Designing a nanobody against Immunity protein 50 from Phyllobacterium

This site asks a binder to cover greasy and charged surface at once. On Immunity protein 50, from a Phyllobacterium polymorphic toxin system, a helical stretch presents leucines and an isoleucine among acidic side chains, with polar loops alongside. Every binding outcome here is inferred from computed structures, and neither structures nor outcomes have been measured.

Target: MIDNSQEYFSIKGIEYKGRFELNEIHDDQNGFLVIIEDENKVIYRIEWPEWVLSYRKCDESDRLLLIGELSEKDLLQYVFVECKNSKYIKWISEQKHGIELEDSKHIIISTSNDIIDVICYELPTISIVNGN

Starting nanobody: QVQLVESGGRLVQTGGSLRLSCAASGDIDSIKAMGWFRQAPGKEREFVAAINSLFGLTYYADSVAGRFTISRDNAKNTVALQMNSLKPEDTAIYYCAALADVISLPNEIYWGQGTQVTVSS

Structure prediction before any mutation:
Amino acid sequence: MIDNSQEYFSIKGIEYKGRFELNEIHDDQNGFLVIIEDENKVIYRIEWPEWVLSYRKCDESDRLLLIGELSEKDLLQYVFVECKNSKYIKWISEQKHGIELEDSKHIIISTSNDIIDVICYELPTISIVNGN
Amino acid sequence: QVQLVESGGRLVQTGGSLRLSCAASGDIDSIKAMGWFRQAPGKEREFVAAINSLFGLTYYADSVAGRFTISRDNAKNTVALQMNSLKPEDTAIYYCAALADVISLPNEIYWGQGTQVTVSS
Repeated sequence: MIDNSQEYFSIKGIEYKGRFELNEIHDDQNGFLVIIEDENKVIYRIEWPEWVLSYRKCDESDRLLLIGELSEKDLLQYVFVECKNSKYIKWISEQKHGIELEDSKHIIISTSNDIIDVICYELPTISIVNGN
Repeated sequence: QVQLVESGGRLVQTGGSLRLSCAASGDIDSIKAMGWFRQAPGKEREFVAAINSLFGLTYYADSVAGRFTISRDNAKNTVALQMNSLKPEDTAIYYCAALADVISLPNEIYWGQGTQVTVSS
């Protein structure tokens, strides 16, 4: 029996924790960029330098299903979570007449004001930028 | 910081109706959404329905769409689940959940103690 349920995991190497707010999303010729800010006003740049396959942004109050599933797995402390057996990736594959998206990843960025899902082939580069 | 108390679970016949209620107390201003999950014997907890606090938008699992209705009463800290056309597969412990804004986490979810719904054939 094939289990088609989505599964969630923390992401080794980017196990950031705590309360962040989403400041900006940029999708342009320089790549895909998400800017988040922690409670100490430290700015984090989350970058994919070329492109991502797809993304969606939702208000967190519309994602009780996801938050409940993350709670079941003790993952609410993490900013970055990976979704395996992703229904979002499956939906994209269906748009391509069933072409498999081999090695693609579903990354979830969980912030206090928004949840961002990113479908990509590589993990992002994260850098810290001090404000003024 | 948020406490949730469910009520209304009981035994009903197939095809029957039942209304569950959930009252929230404590830091209710932090609540961004409320909803219901359920857990049948031997299964993982699954999403049933939610209503967000900002616009009152409702969301339903496919398995209950058209049969169940989530609503808030005039007090913003109470939600109800009206369950119609009940089936034996709706048998489960129903848990109220509240999504809340907290200081140390991006999001937090609070759970009630659960209320048993049993649908007999």

Numbering runs sequentially along each chain, without an antibody scheme. Each mutant is made from the working design, the best so far, and compared with it.

1. N107H changes a CDR3 asparagine that lies against the target's Glu60 and Ile67 and hydrogen-bonds to its Thr111 backbone. Once it is made, the predicted interaction is strengthened. His107 keeps those contacts, adds hydrogen bonds to target Glu60 and Ser110, and reaches Leu76. The imidazole probably suits this mixed spot by offering both polar nitrogens and a flat packing face. This becomes the working design.

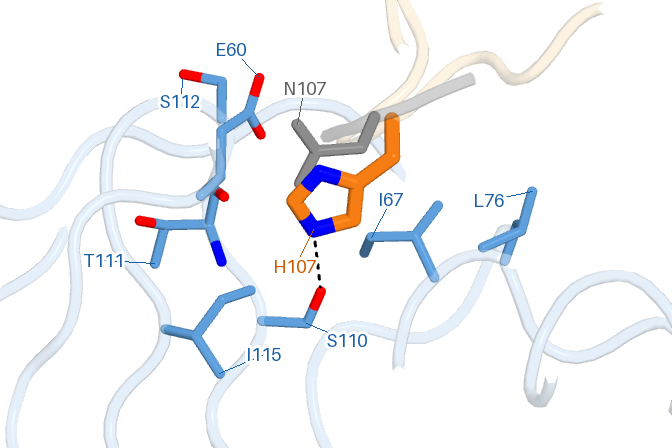
N107H among target Glu60, Ile67, Leu76, Ser110 and Thr111, with the old side chain gray, the new one orange and target residues blue. Each close-up shows one of several predicted models, with close polar atoms joined by dashes; only those that persist from model to model count as bonds in the text.

2. N52V replaces a CDR2 asparagine that touches target Ser61 and hydrogen-bonds to Asp62, while A97D replaces a CDR3 alanine that grazes target Leu64. The expected effect on affinity is severely detrimental. No reliable complex emerges. Valine cannot supply the hydrogen bond, and aspartate would put a charge beside a leucine, so either could be responsible.

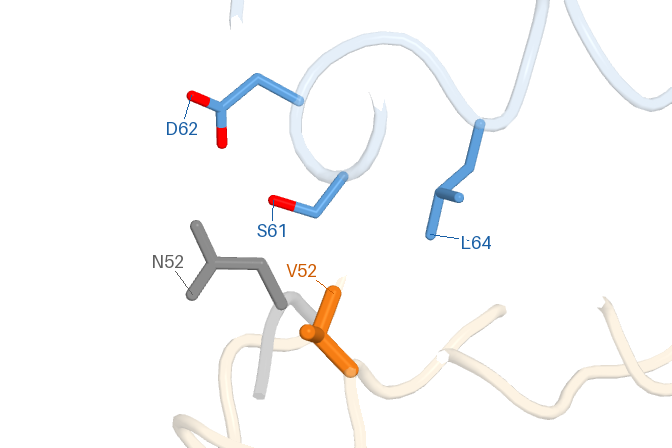
N52V beside target Ser61, Asp62 and Leu64.

3. L99I and I109T alter two CDR3 residues that share the target's Ile67, with Leu99 also against Glu60 and Ile109 against Leu64. This mutant is predicted to engage the target far less strongly. Ile99 keeps its neighbors and adds Leu64, while Thr109 trades Leu64 and Ile67 for Ser71 and Leu76, hydrogen-bonding to the serine. Poorer hydrophobic cover at 109 is plausible, but so is strain from the branching at 99.

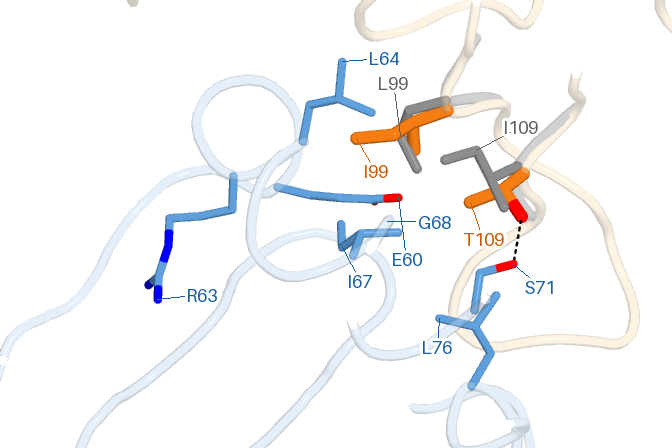
L99I and I109T near target Glu60, Leu64, Ile67, Ser71 and Leu76.

4. I28T changes a CDR1 residue with no persistent target contact, and L105A trims a CDR3 residue whose backbone hydrogen-bonds to target Arg19. My reading of the prediction is that the pair leaves binding about unchanged. Thr28 still has no regular partner, and Ala105 keeps the bond, which needs no leucine side chain. Elsewhere, binder Lys32 gains a hydrogen bond to target Asn113 and binder Ile109 leaves Leu64. Neither mutation is kept at this point.

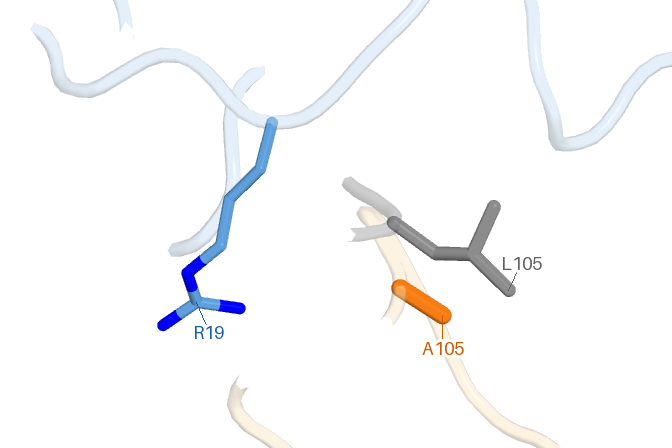
L105A beside target Arg19.

5. I109P puts proline in place of the CDR3 isoleucine resting on target Leu64 and Ile67. Applied to the working design, it strongly disfavors predicted binding. Pro109 holds only Ile67, and the binder's Leu99, Pro106 and Trp111 lose target Ile67, Gly18 and Gly68, respectively. New contacts from binder Glu108 to target Ser71 and Leu76 do not compensate. The constrained backbone probably reshapes the loop.

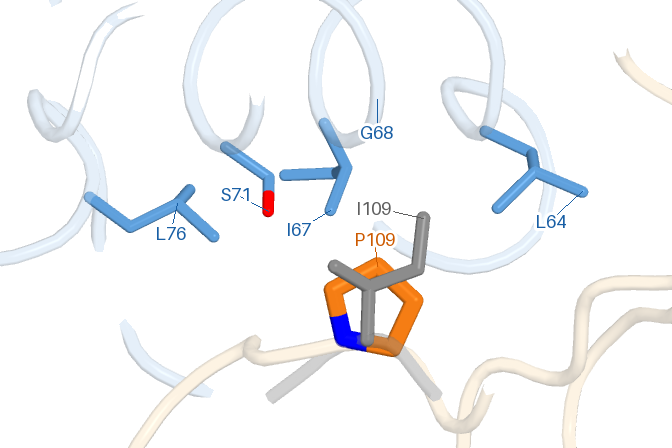
I109P near target Leu64, Ile67, Gly68, Ser71 and Leu76.

6. G35K adds a side chain to a CDR1 glycine that just brushes target Leu64. H107Q replaces the histidine bonded to target Glu60, Ser110 and Thr111. Once both are made, the modelled interaction is badly undermined, and the binder finds no dependable placement. Lysine may crowd Leu64 with a buried charge, and glutamine lacks the ring's packing face, but I cannot separate the two.

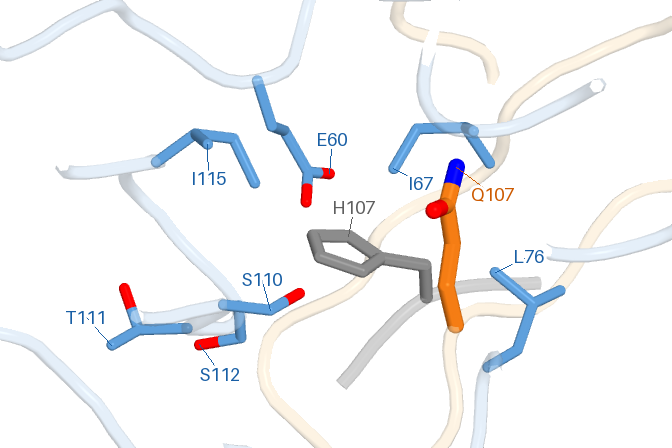
H107Q overlaid on the working design's pose, near target Glu60, Ile67, Leu76, Ser110 and Thr111.

7. I103S replaces a CDR3 isoleucine that has no consistent contact with the target. Essentially no effect on affinity is expected. Ser103 picks up a hydrogen bond to target Arg19 through its backbone. Presumably the isoleucine contributes little, and a bond this peripheral does little better than one to water. The working design stays as it is.

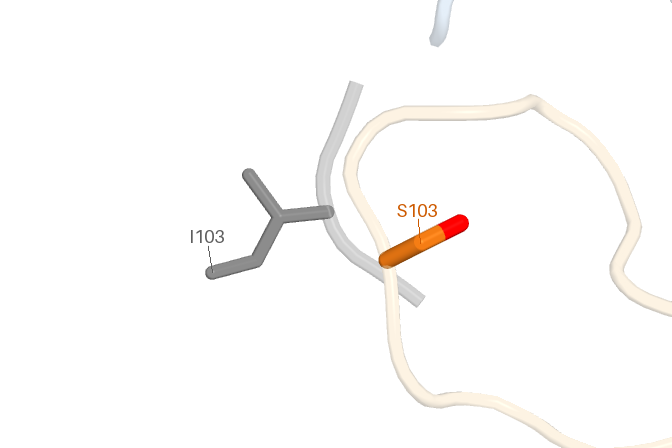
I103S, with no target residue near enough to be drawn.

8. A50I enlarges a CDR2 alanine that sits against target Leu64. The mutant is computed to engage the target far less strongly, with no credible docking arrangement. Isoleucine matches leucine chemically, so I suspect size. A methyl group already spans the gap, and a branched side chain may hold the surfaces apart.

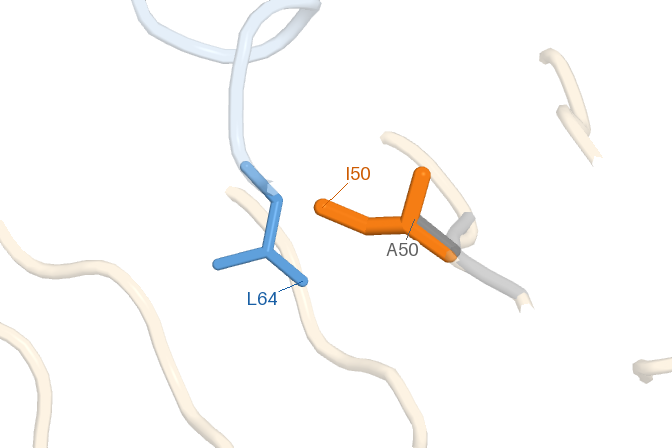
A50I overlaid on the working design's pose, beside target Leu64.

9. G35Y places a ring at the glycine skimming target Leu64, and D101T removes a CDR3 salt bridge to target Arg19. I read the prediction as greatly weakened binding. The complex has no trustworthy geometry. Both bulky replacements of Gly35 fare badly, consistent with little room there, though each comes with a second mutation that could explain the loss.

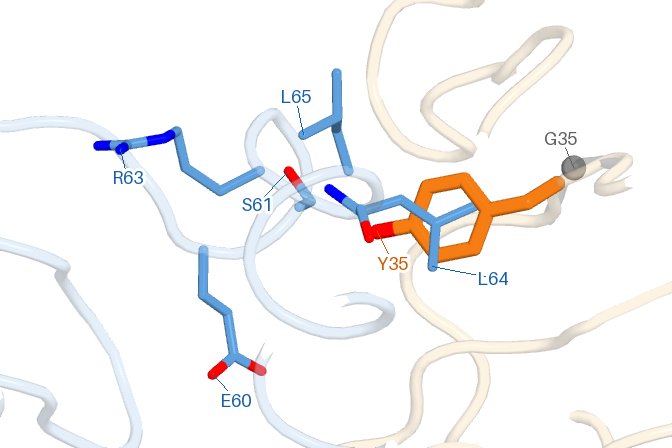
G35Y overlaid on the working design's pose, near target Glu60, Ser61, Arg63, Leu64 and Leu65.

10. P106D replaces a CDR3 proline nestled against target Gly18 and Gln77. Applied to the working design, it heavily disfavors computed binding. Asp106 only skims Gly18 and Arg19 and forms no salt bridge, although binder His107 gains contact with target Ser112. The compact, rigid proline probably both fits this spot and sets the loop's shape.

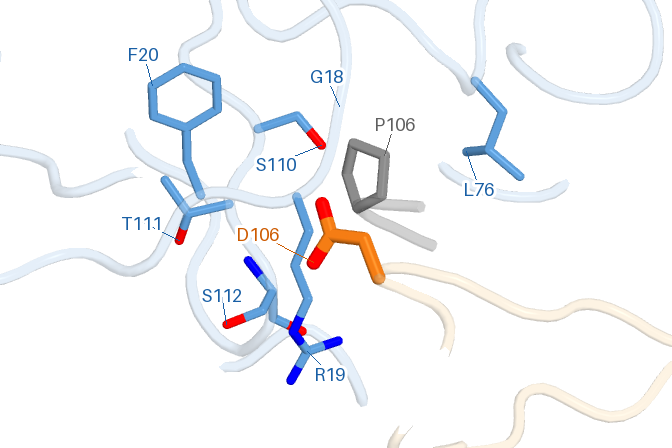
P106D near target Gly18, Arg19, Leu76, Ser110 and Thr111.

11. N52W replaces the asparagine facing target Ser61 and Asp62, and L105Y the leucine whose backbone binds target Arg19. Once both are made, the predicted interaction is severely undermined. No convincing complex remains to inspect. Either ring might be hard to accommodate, and tryptophan may be a poor partner for the aspartate, but the cause is unresolved.

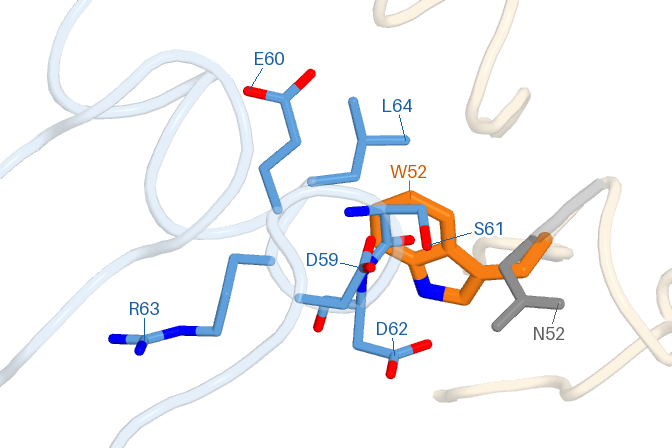
N52W overlaid on the working design's pose, near target Glu60, Ser61, Asp62 and Leu64.

12. N52K and L105A revisit the same two residues, the asparagine bonded to target Asp62 and the leucine bonded to target Arg19. The expected effect on affinity is beneficial. Lys52 lies along Ser61 and Asp62 and forms a salt bridge with the latter, while Ala105 retains its backbone bond. Binder Phe47 gains target Leu64, and binder Tyr59 gains a hydrogen bond to the Ser61 backbone. The shifts at Lys32 and Ile109 seen in mutant 4 recur. Since that mutant also carries L105A and is neutral, charge pairing is an attractive explanation, though N52K is never tried alone. Both mutations enter the working design.

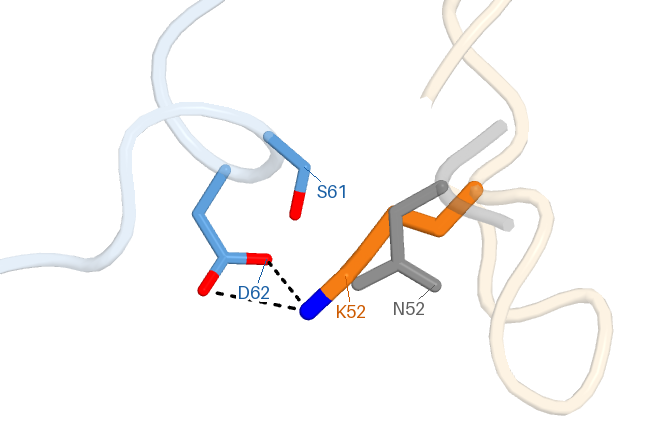
N52K beside target Ser61 and Asp62.

13. P106F puts an aromatic ring at the proline, which now rests on target Gly18. This mutant is predicted to engage the target far less strongly, and its position on the target is uncertain. With charged and hydrophobic replacements both faring poorly, proline's small size and backbone constraint look more important than greasiness.

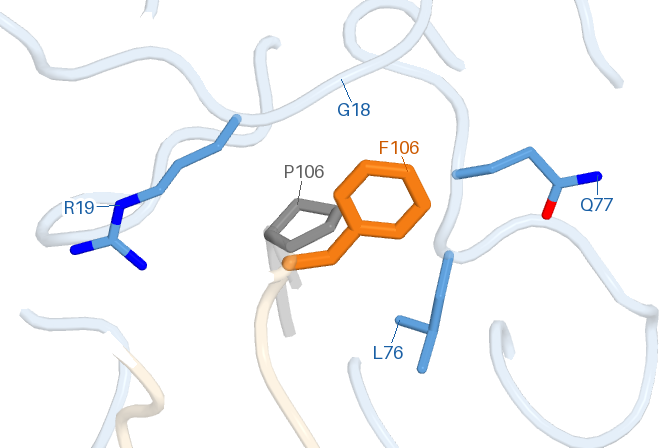
P106F near target Gly18, Arg19, Leu76 and Gln77.

14. Y59L replaces a CDR2 tyrosine that lies against target Asp62 and hydrogen-bonds to the backbone from Ser61 through Leu64. My reading of the model is that binding weakens sharply. No well-defined complex forms. Leucine has neither the reach nor the hydroxyl of tyrosine, so it probably leaves this stretch of target backbone without its partner.

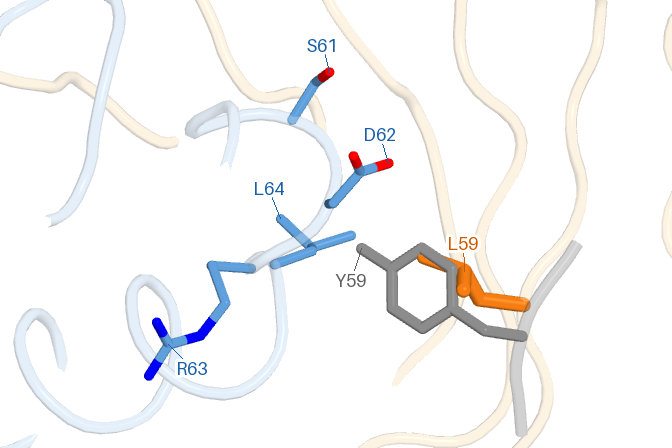
Y59L near target Ser61, Asp62, Arg63 and Leu64.

15. D101F replaces the aspartate salt-bridged to target Arg19. Applied to the working design, it disfavors predicted binding, though less drastically than the preceding mutation. Phe101 lies against Arg19 instead. Farther away, binder Phe47 loses target Leu64, and binder Tyr59 gives up backbone bonds to target Ser61 and Leu64 while gaining a bond to Asp62. The ring may nudge the whole binder, so the lost charge need not be the cause.

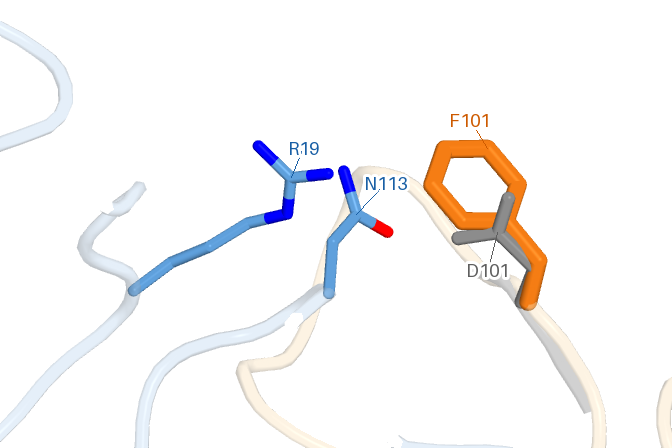
D101F beside target Arg19 and Asn113.

16. Y59I replaces the tyrosine bonded to the target's Ser61 to Leu64 backbone, and I109Q replaces the isoleucine on target Ile67. Once both are made, the computed interaction is greatly undermined, leaving no reliable binding mode. The result echoes the other mutants at both positions, and could reflect the missing hydroxyl, the reduced hydrophobic cover, or both.

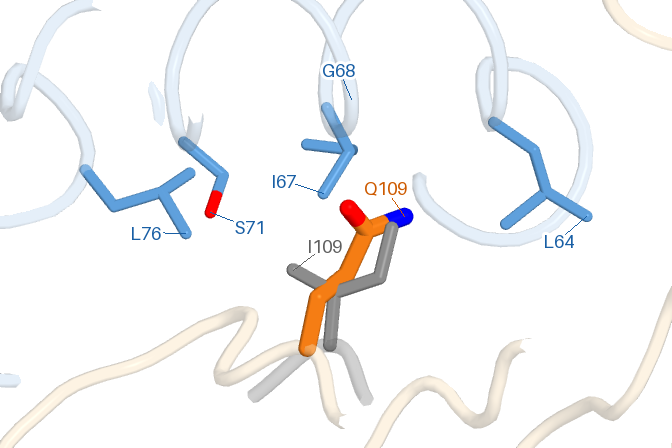
I109Q near target Leu64, Ile67, Gly68, Ser71 and Leu76.

17. V102S and I103S change neighboring CDR3 residues. Val102 hydrogen-bonds through its backbone to target Arg19, which Ile103 only grazes. The expected effect on affinity is beneficial. Ser102 keeps the bond, and Ser103 brushes target Arg19 and Glu39. Binder Pro106 gains packing against target Val79 and Ser110, as does His107 against Ser110. Meanwhile, binder Asp101 and Ala105 lose their bonds to Arg19, and Ala33 leaves target Ser61. Smaller, polar residues may let the loop settle more closely. I103S alone is neutral in an earlier background, but V102S is never isolated, so the credit goes to the pair. Both are kept.

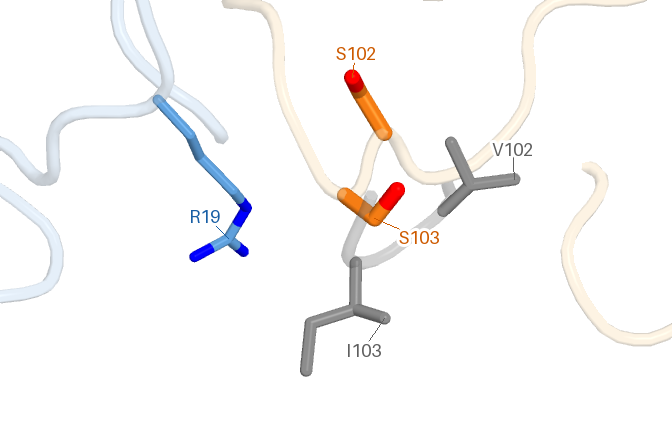
V102S and I103S beside target Arg19.

The best design overall is mutant 17, carrying N52K, V102S, I103S, L105A and N107H. It has a confidently modelled interface and is predicted to bind far better than the starting nanobody.

Final nanobody: QVQLVESGGRLVQTGGSLRLSCAASGDIDSIKAMGWFRQAPGKEREFVAAIKSLFGLTYYADSVAGRFTISRDNAKNTVALQMNSLKPEDTAIYYCAALADSSSAPHEIYWGQGTQVTVSS

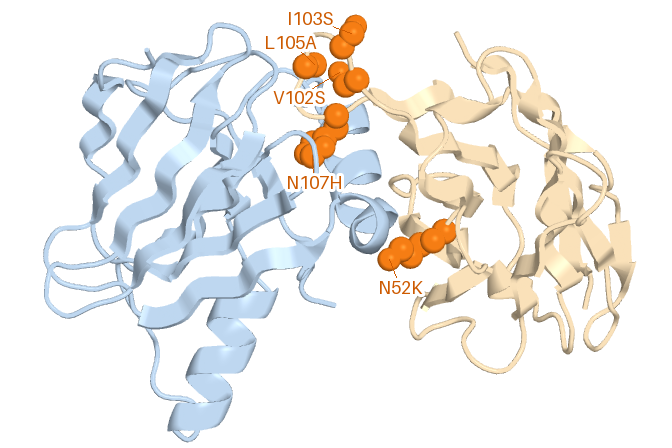
The whole final complex, with the target pale blue, the binder pale orange and side chains that differ from the start as orange spheres.

The predictions favor close hydrophobic cover of the target's Leu64, Leu65, Ile67 and Gly68, supplied by the binder's Phe37, Phe47, Leu99, Ile109 and Trp111, with a small residue at 50 and probably at 35. Around that patch they favor matched polar partners: binder Lys32 for target Glu60, Lys52 for Asp62, Tyr59 for the Ser61 to Leu64 backbone, and His107 for Glu60 and Ser110. In CDR3 they favor proline at 106 and accept small side chains at 102, 103 and 105, while the salt bridge to target Arg19 appears dispensable. They argue against added bulk near target Leu64, aliphatic replacements for Tyr59, a phenyl ring at 101 or 106, aspartate at 106, and proline or possibly polar residues at 109.